Q: The target is a PAAR repeat-containing protein from Actinoplanes: MPHLPAARIGDPISDLAAPMVPGPPTGVLGMPGAGLPPVMGVASVLIAGKPAAVVGTAAVCTPHHALLATNVVRPPTPPRIGGQVMIGGFPAARQFDQVVCNARIVAGAPTVLIGG

The starting design is a 94-residue minibinder: GEEKRLIKEGLDVFAQIMEWFLEQLKKGKFPQLVGPPGKPLREEDREFSKKEKERALARFRMLAEMIKAQGLASKKDVKKFERLLKEIEKEINN

The predicted pose of the binder on its target:
């Protein structure tokens, strides 16, 4: 049962990652090219200097860029009742969580671990 | 194909997240990771401040508008988003 690094806006994702196995980055959490505030990030909570990412945080994945704003961090499956850490009222994103295109977050803040 | 299926799935996930947020607004206090910039995060029970609720609603509106402008949502999806946004706004002001 893992305790995994919390994810932030700017953290890398990879559609080549597997469960518990990082892959080379193919994208990032947030939408940095849009010129907009990070969509569904929690700017009032910084994790090692970056806004926290949560369920619903948008991502850009280069092979799947056509998803645009629909490529968001998925709710965890199965849901973690009683063990789910919330940030800004949303389940926190952590390393290896998936976005809609099934890319996984491959790195987060090693000093902030989120477990179950 | 696969791209269209993933886009549809993303629209469903967005609606699901809004529905879930609405349920959380009705619950009151819940555990959150909080902390000032540059300090370790701590878990504590608290309810959303009104500003946090309004920022979340603004983010949902912005994402819904981006999805609409990108031509990804059907008329049915747009109606669902607008209904959920109105319900969230009502709950914030309740």
């Amino acid at each position: 049962m893992p305790h995994l690094p919390a994810a932030r806006i700017g953290d890398p994702i990879s559609d080549l990652a597997a469960p518990m196995v990082p892959g080379p980055p193919t994208g990032v959490l947030g939408m940095p090219g849009a010129g907009l505030p990070p969509v569904m990030g929690v700017a009032s909570v910084l994790i090692a200097g970056k806004p926290a990412a949560v369920v619903g945080t948008a991502a850009v994945c280069t092979p799947h860029h056509a998803l645009l704003a629909t490529n968001v961090v998925r709710p965890p499956t199965p849901p973690r009742i009683g063990g789910q850490v919330m940030i800004g009222g949303f389940p926190a994103a952590r390393q290896f969580d998936q976005v809609v295109c099934n890319a996984r977050i491959v790195a987060g803040a090693p000093t902030v671990l989120i477990g179950g | 194909g696969e791209e269209k299926r993933l886009i549809k799935e993303g629209l469903d996930v967005f609606a699901q997240i809004m529905e879930w947020f609405l349920e959380q607004l009705k619950k009151g206090k819940f555990p959150q990771l909080v902390g000032p910039p540059g300090k370790p995060l701590r878990e504590e029970d608290r309810e959303f401040s009104k500003k946090e609720k309004e920022r979340a609603l603004a983010r949902f509106r912005m994402l819904a508008e981006m999805i609409k402008a990108q031509g990804l949502a059907s008329k049915k999806d747009v109606k669902k988003f607008e209904r959920l946004l109105k319900e969230i706004e009502k709950e914030i002001n309740n």

Where do they meet?

A: Mostly on target loops. The binder's first helix lies against target Leu67, Thr70, Val100, Val55 and Phe90, and its Glu9 forms a salt bridge with target Arg74. A short binder strand pairs with the backbone of target Met86, and the following loop reaches target Gly88 and Gly89. The second helix covers target Pro37, Met40, Phe90 and Leu68 through Thr70. All structures and binding effects here are computed predictions, not measurements.

Q: Each candidate edits the incumbent, the best binder so far. Is Phe48→Leu beneficial, detrimental or neutral?

A: Beneficial, by prediction, and this candidate becomes the incumbent. In the binder's loop, phenylalanine rests on target Gly88 and Gly89, while leucine keeps only Gly89. Binder Arg59 also gains contact with target Pro38. A smaller side chain may settle more easily against the backbone that glycines leave exposed.

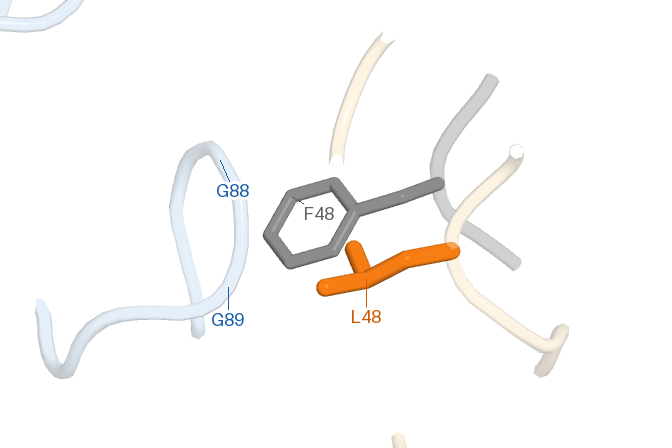
Phe48→Leu beside target Gly88 and Gly89, with the old side chain gray, the new one orange and target residues blue. These views use one predicted model apiece and draw its polar contacts as dashes; the text goes by what most predictions agree on, which may be fewer bonds.

Q: Would Arg59→His with Ile67→His likely compromise the binder's hold?

A: Yes, severely, according to the prediction. In the incumbent's second helix, Arg59 lies against target Pro38, Val39 and Phe90 and hydrogen-bonds to the Gly88 backbone, while Ile67 covers target Ala69 and Thr70. The candidate cannot be placed reliably, so its contacts are unknown and neither histidine can be singled out.

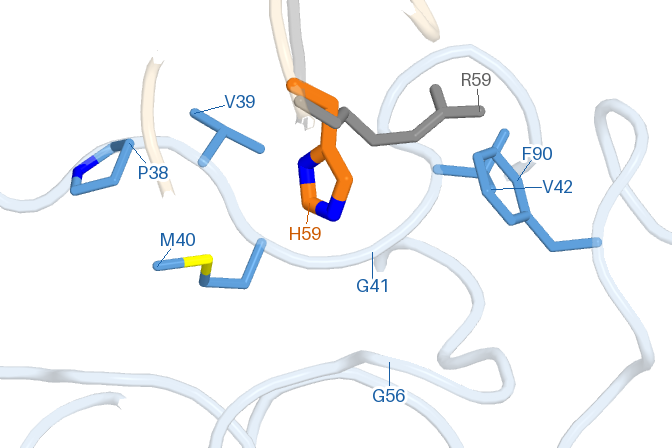
Arg59→His near target Pro38, Val39, Met40 and Phe90.

Q: How does predicted affinity change with Phe21→Val and Pro37→Val?

A: It falls. Valine at first-helix position 21 still touches target Phe90, but neighboring binder Trp20 loses target Gly89 and Phe90. Binder loop position 37 has no stable contact either way. Less bulk at 21 or a floppier loop without proline could be responsible.

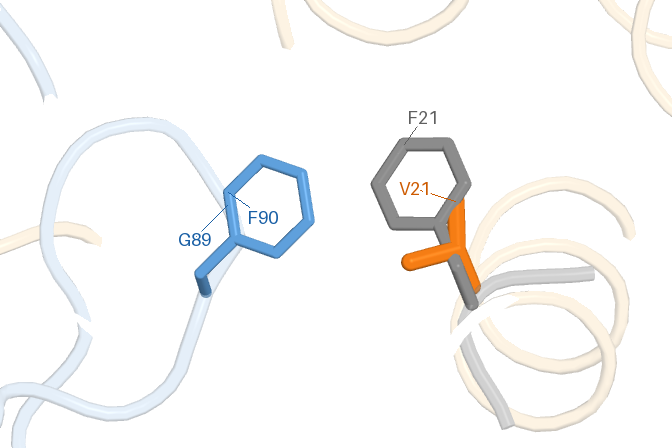
Phe21→Val beside target Gly89 and Phe90.

Q: Is the Gly35→Ala candidate a stronger binder than the incumbent?

A: No, it is predicted to be weaker. This loop glycine has no lasting target contact, and alanine only grazes target Val45 and Leu46. Second-helix contacts shift too, with binder Arg59 trading target Pro38 for Met40. Perhaps the loop needs a backbone shape that glycine adopts more easily.

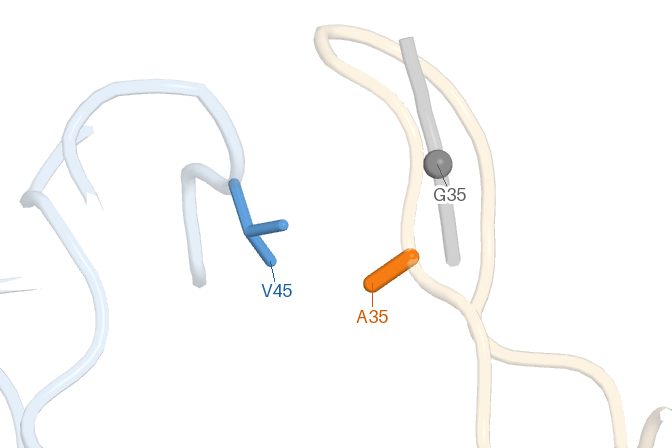
Gly35→Ala near target Val45.

Q: Is Ile17→Val with Leu72→Ile expected to increase affinity?

A: No, a decrease is expected. Ile17, in the first helix, fits against target Val55, Pro75 and Phe90. Valine, a carbon shorter, misses Pro75, and binder Trp20 again loses target Gly89 and Phe90. Binder loop position 72 keeps target Leu68 and Thr70. An underfilled patch at 17 is plausible, though the edits are not separated.

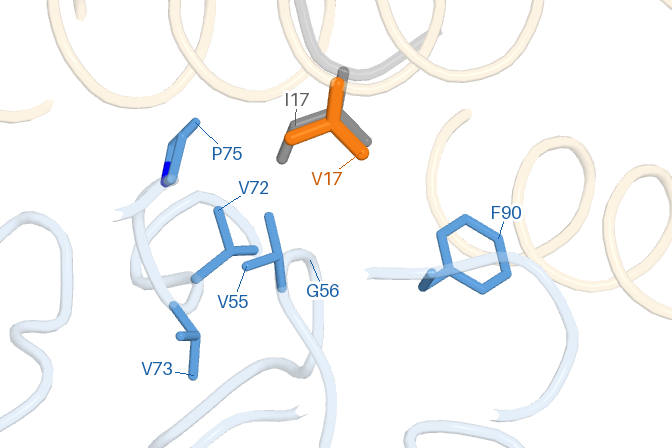
Ile17→Val among target Val55, Pro75 and Phe90.

Q: Is a candidate with Ala56→Val and Gln70→Ile likely to gain or lose affinity?

A: It is predicted to lose a great deal, and no dependable binding mode emerges. In the incumbent's second helix, Ala56 touches target Phe90, while Gln70 meets target Leu68 and hydrogen-bonds to the Ala69 backbone. An isoleucine side chain cannot make that bond, and valine may crowd Phe90; either could matter.

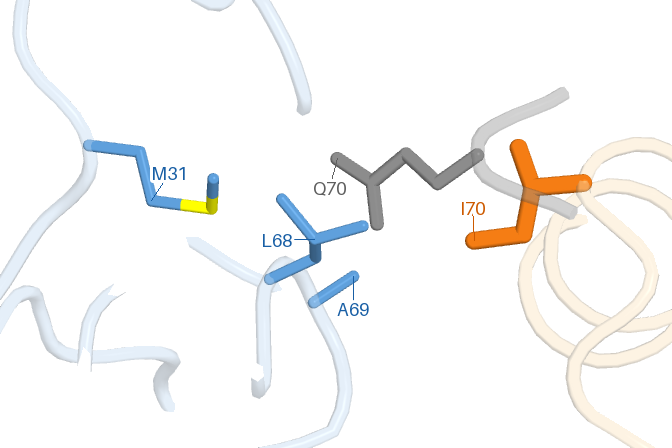
Gln70→Ile beside target Met31, Leu68 and Ala69.

Q: Which label fits Ile17→Tyr: beneficial, detrimental or neutral?

A: Strongly detrimental in the prediction. Isoleucine's fit against target Val55, Pro75 and Phe90 gives way to an uncertain complex. This lone edit shows that position 17 is sensitive, probably because the patch suits a compact aliphatic group better than a long ring with a polar tip.

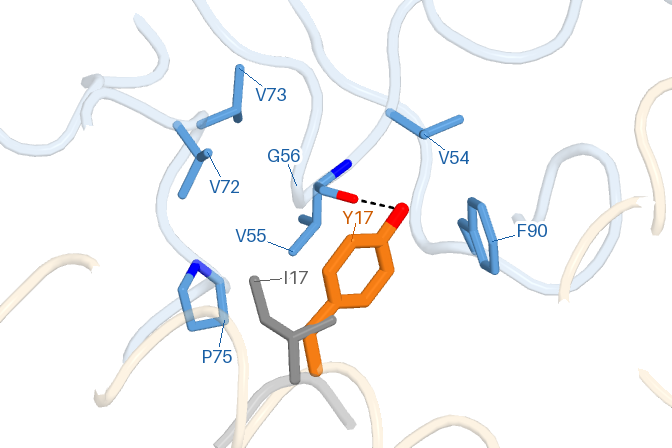
Ile17→Tyr among target Val55, Val73, Pro75 and Phe90.

Q: Would Phe30→Asn with Arg59→Asp likely loosen the hold?

A: Unlikely; the predicted hold stays about the same, and the incumbent remains. Binder strand position 30 gives up target Gly89 and just brushes Met86. Asp59 loses arginine's contacts, including the hydrogen bond, but meets target Met40, as does binder Phe60. Repacking may offset the losses, so arginine is not indispensable here.

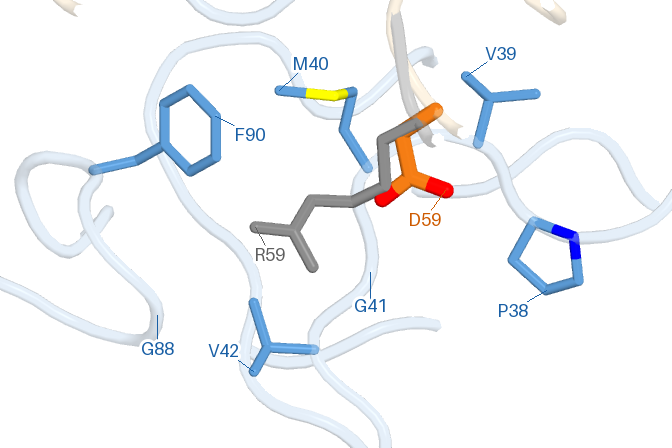
Arg59→Asp near target Pro38, Met40, Gly88 and Phe90.

Q: What happens to predicted affinity with Leu11→Ser and Ile17→Phe?

A: It falls steeply, leaving the binder without a trustworthy placement. In the incumbent's first helix, Leu11 covers target Thr70, and Ile17 meets target Val55, Pro75 and Phe90. A ring at 17 may again be too bulky, although serine's smaller, polar side chain could also contribute.

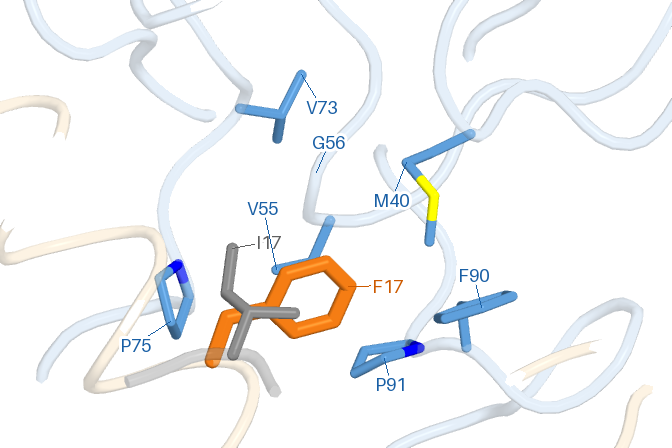
Ile17→Phe among target Val55, Pro75 and Phe90.

Q: Does Leu41→Ala with Arg59→Met make a stronger binder than the incumbent?

A: No, a far weaker one, as modelled. Binder loop position 41 only skims target Val112 before and after. Met59 exchanges arginine's contacts for target Met40, much as aspartate does in a candidate with no predicted penalty. The contacts therefore do not explain this drop.

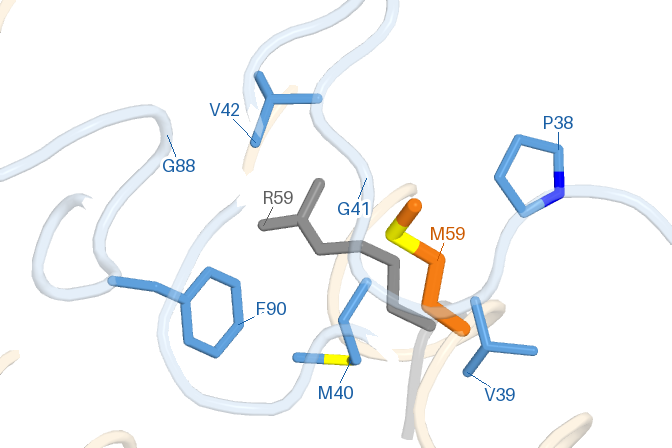
Arg59→Met near target Pro38, Met40, Gly88 and Phe90.

Q: Should Ile17→Lys be expected to raise affinity?

A: No, a large decrease is expected, with no credible docked arrangement. Lysine would bring a charge to the nonpolar patch of target Val55, Pro75 and Phe90. Taken together, the candidates at 17 suggest that both isoleucine's size and its hydrophobicity matter.

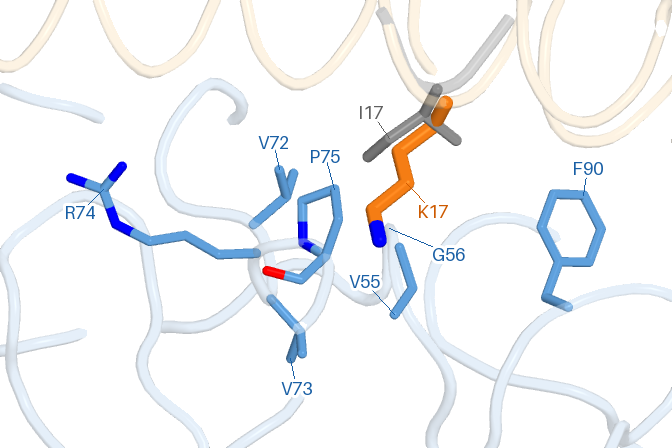
Ile17→Lys, laid onto the earlier design's pose, near target Val55, Pro75 and Phe90.

Q: Would the Trp20→Asp candidate gain or lose affinity?

A: It is predicted to gain, and becomes the incumbent, retaining Leu48. Tryptophan in the first helix spreads over target Met86, Gly89, Phe90 and Pro91, whereas aspartate makes no persistent contact. Binder Met62 and Met66 also lose target Val39 and Met40, respectively. These losses do not explain the gain; possibly the large ring hinders the seating of its neighbors.

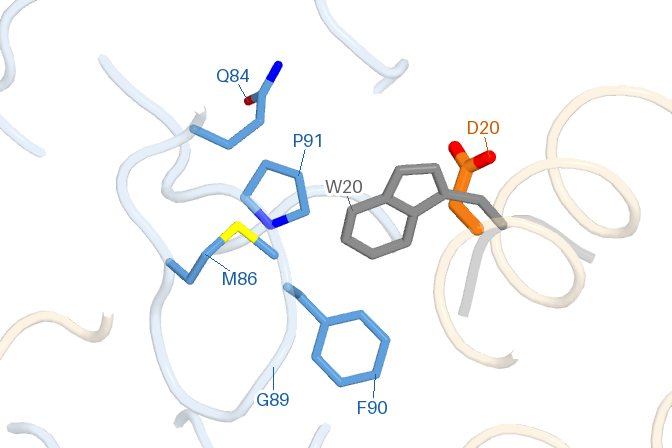
Trp20→Asp near target Met86, Gly89, Phe90 and Pro91.

Q: Is Glu3→Met with Phe21→Ile beneficial, detrimental or neutral?

A: Predicted to be very detrimental. Near the start of the first helix, Met3 adds target His64 and Leu67 to the existing Ala66 contact. However, binder positions 21 and 17 both lose target Phe90, and binder Leu33 loses its backbone bond to target Met86. Both candidates with a smaller, branched residue at 21 fare worse, hinting that the ring helps, though neither isolates it.

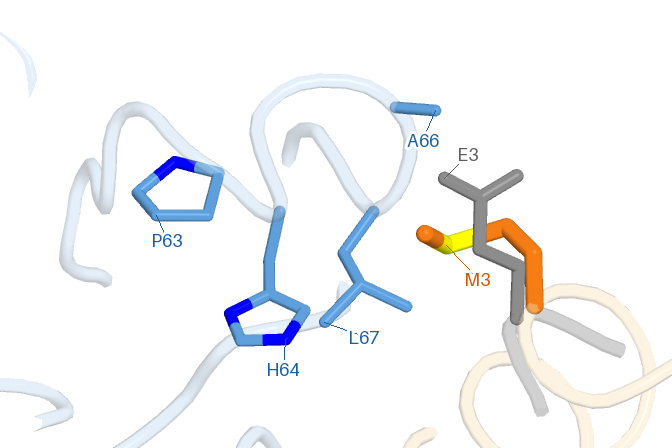
Glu3→Met beside target His64, Ala66 and Leu67.

Q: Is Glu52→His likely to compromise the hold?

A: Unlikely; the modelled hold is about the same, so the incumbent stays. Neither residue at this second-helix position engages the target consistently. Binder Leu33 loses target Val85, Ile87 and its bond to Met86, which suggests those contacts can lapse at little cost.

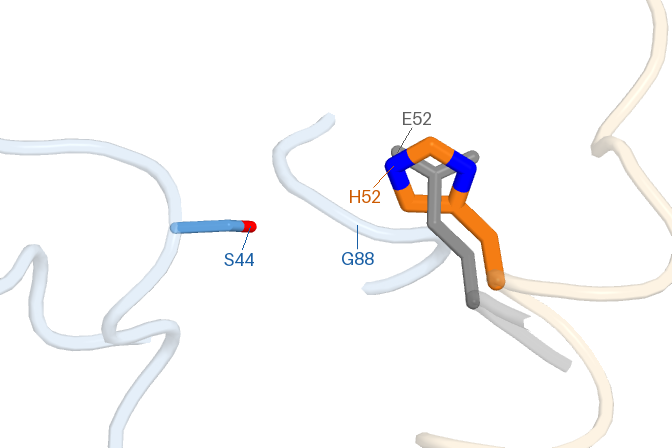
Glu52→His with target Ser44 and Gly88.

Q: Describe the change in predicted affinity from Arg55→Phe.

A: Predicted affinity holds steady, and the edit is not kept. Arginine in the second helix only grazes target Ser44, and phenylalanine finds no regular partner. Extra hydrophobic surface seems to offer little where it does not meet the target.

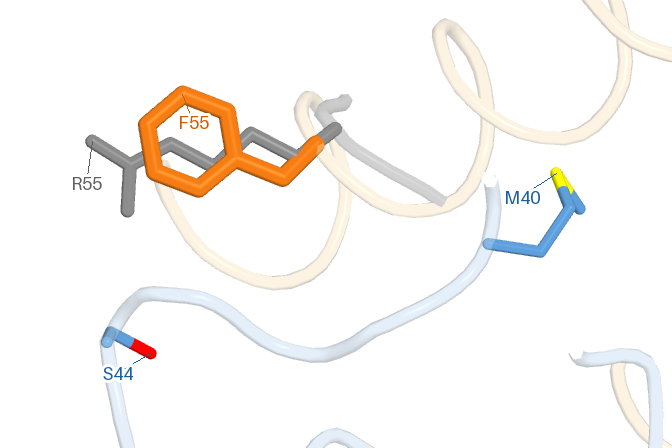
Arg55→Phe with target Met40 and Ser44.

Q: Is the candidate with Phe30→Ser and Leu48→Met stronger than the incumbent?

A: Yes, it is predicted to be stronger, and both edits carry forward. Phe30 lies on target Met86 and Gly89, while serine merely brushes Met86. Met48 keeps target Gly89 but drops Gly88. Binder Pro31 gains a backbone hydrogen bond with target Met86, so closer strand pairing may help, but neither edit earns the credit alone.

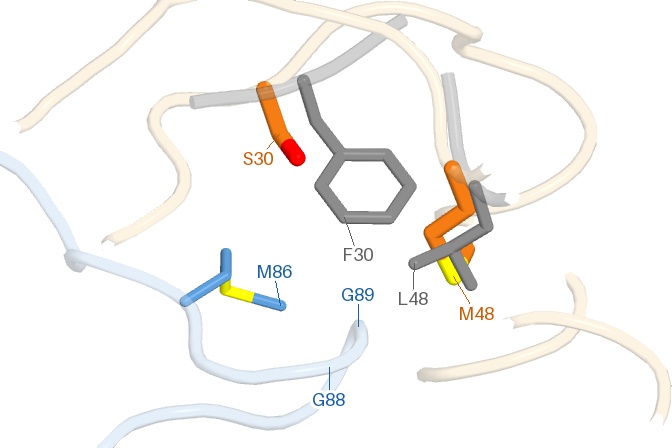
Leu48→Met and Phe30→Ser near target Met86, Gly88 and Gly89.

Q: Is an increase in affinity expected from Glu3→Asp with Phe60→Leu?

A: Yes, an increase is expected, making this the incumbent. Binder position 3 keeps its charge and its contact with target Ala66. In the second helix, Leu60 retains target Phe90 and adds Met40. Binder Arg59 gains target Pro37 and a hydrogen bond to the Gly88 backbone, although binder Leu63 loses target Ala69. Leucine may let the helix settle better, but the edits' effects cannot be separated.

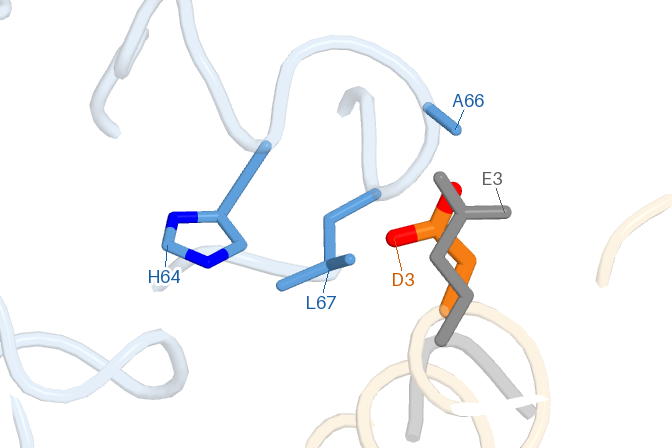
Glu3→Asp beside target His64, Ala66 and Leu67.

Q: Which design is best overall?

A: This incumbent, which carries Glu3→Asp, Trp20→Asp, Phe30→Ser, Phe48→Met and Phe60→Leu relative to the start. It is predicted to bind far better than the starting design, with a confidently modelled interface. Its sequence is: GEDKRLIKEGLDVFAQIMEDFLEQLKKGKSPQLVGPPGKPLREEDREMSKKEKERALARLRMLAEMIKAQGLASKKDVKKFERLLKEIEKEINN

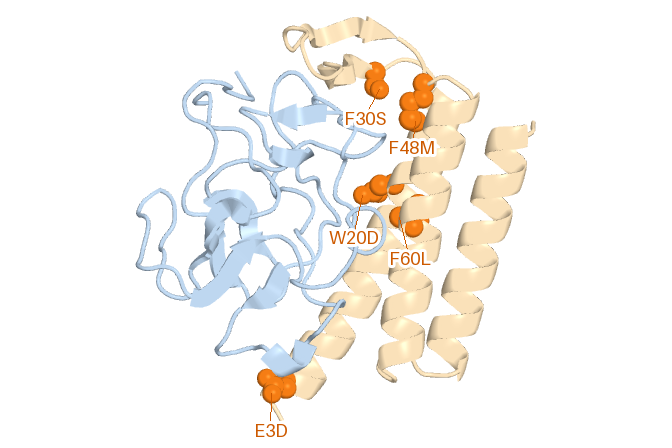
The whole final complex, with the target pale blue, the binder pale orange and side chains that differ from the start as orange spheres.

Q: What does this target want from a binder?

A: The predictions favor closely fitted nonpolar side chains around target Phe90. The clearest case is binder Ile17, which also meets target Val55 and Pro75, accompanied by binder Phe21, Ala56 and Leu60. Near target Met86 and Gly89, they favor less aromatic bulk: aspartate at binder position 20, leucine at 48, or methionine there together with serine at 30.

The best model also covers target Leu67 through Thr70 with binder Leu6, Ile7, Leu11, Ile67 and Leu72. Its polar links are binder Glu9 to target Arg74, and binder Gln70, Arg59 and the strand to the target backbone, though their separate worth is unresolved.

The predictions argue against an aromatic ring or lysine at binder position 17, against alanine in place of binder Gly35 and, less certainly, against shrinking 17 or 21. Fit appears to matter more here than simply touching more of the target.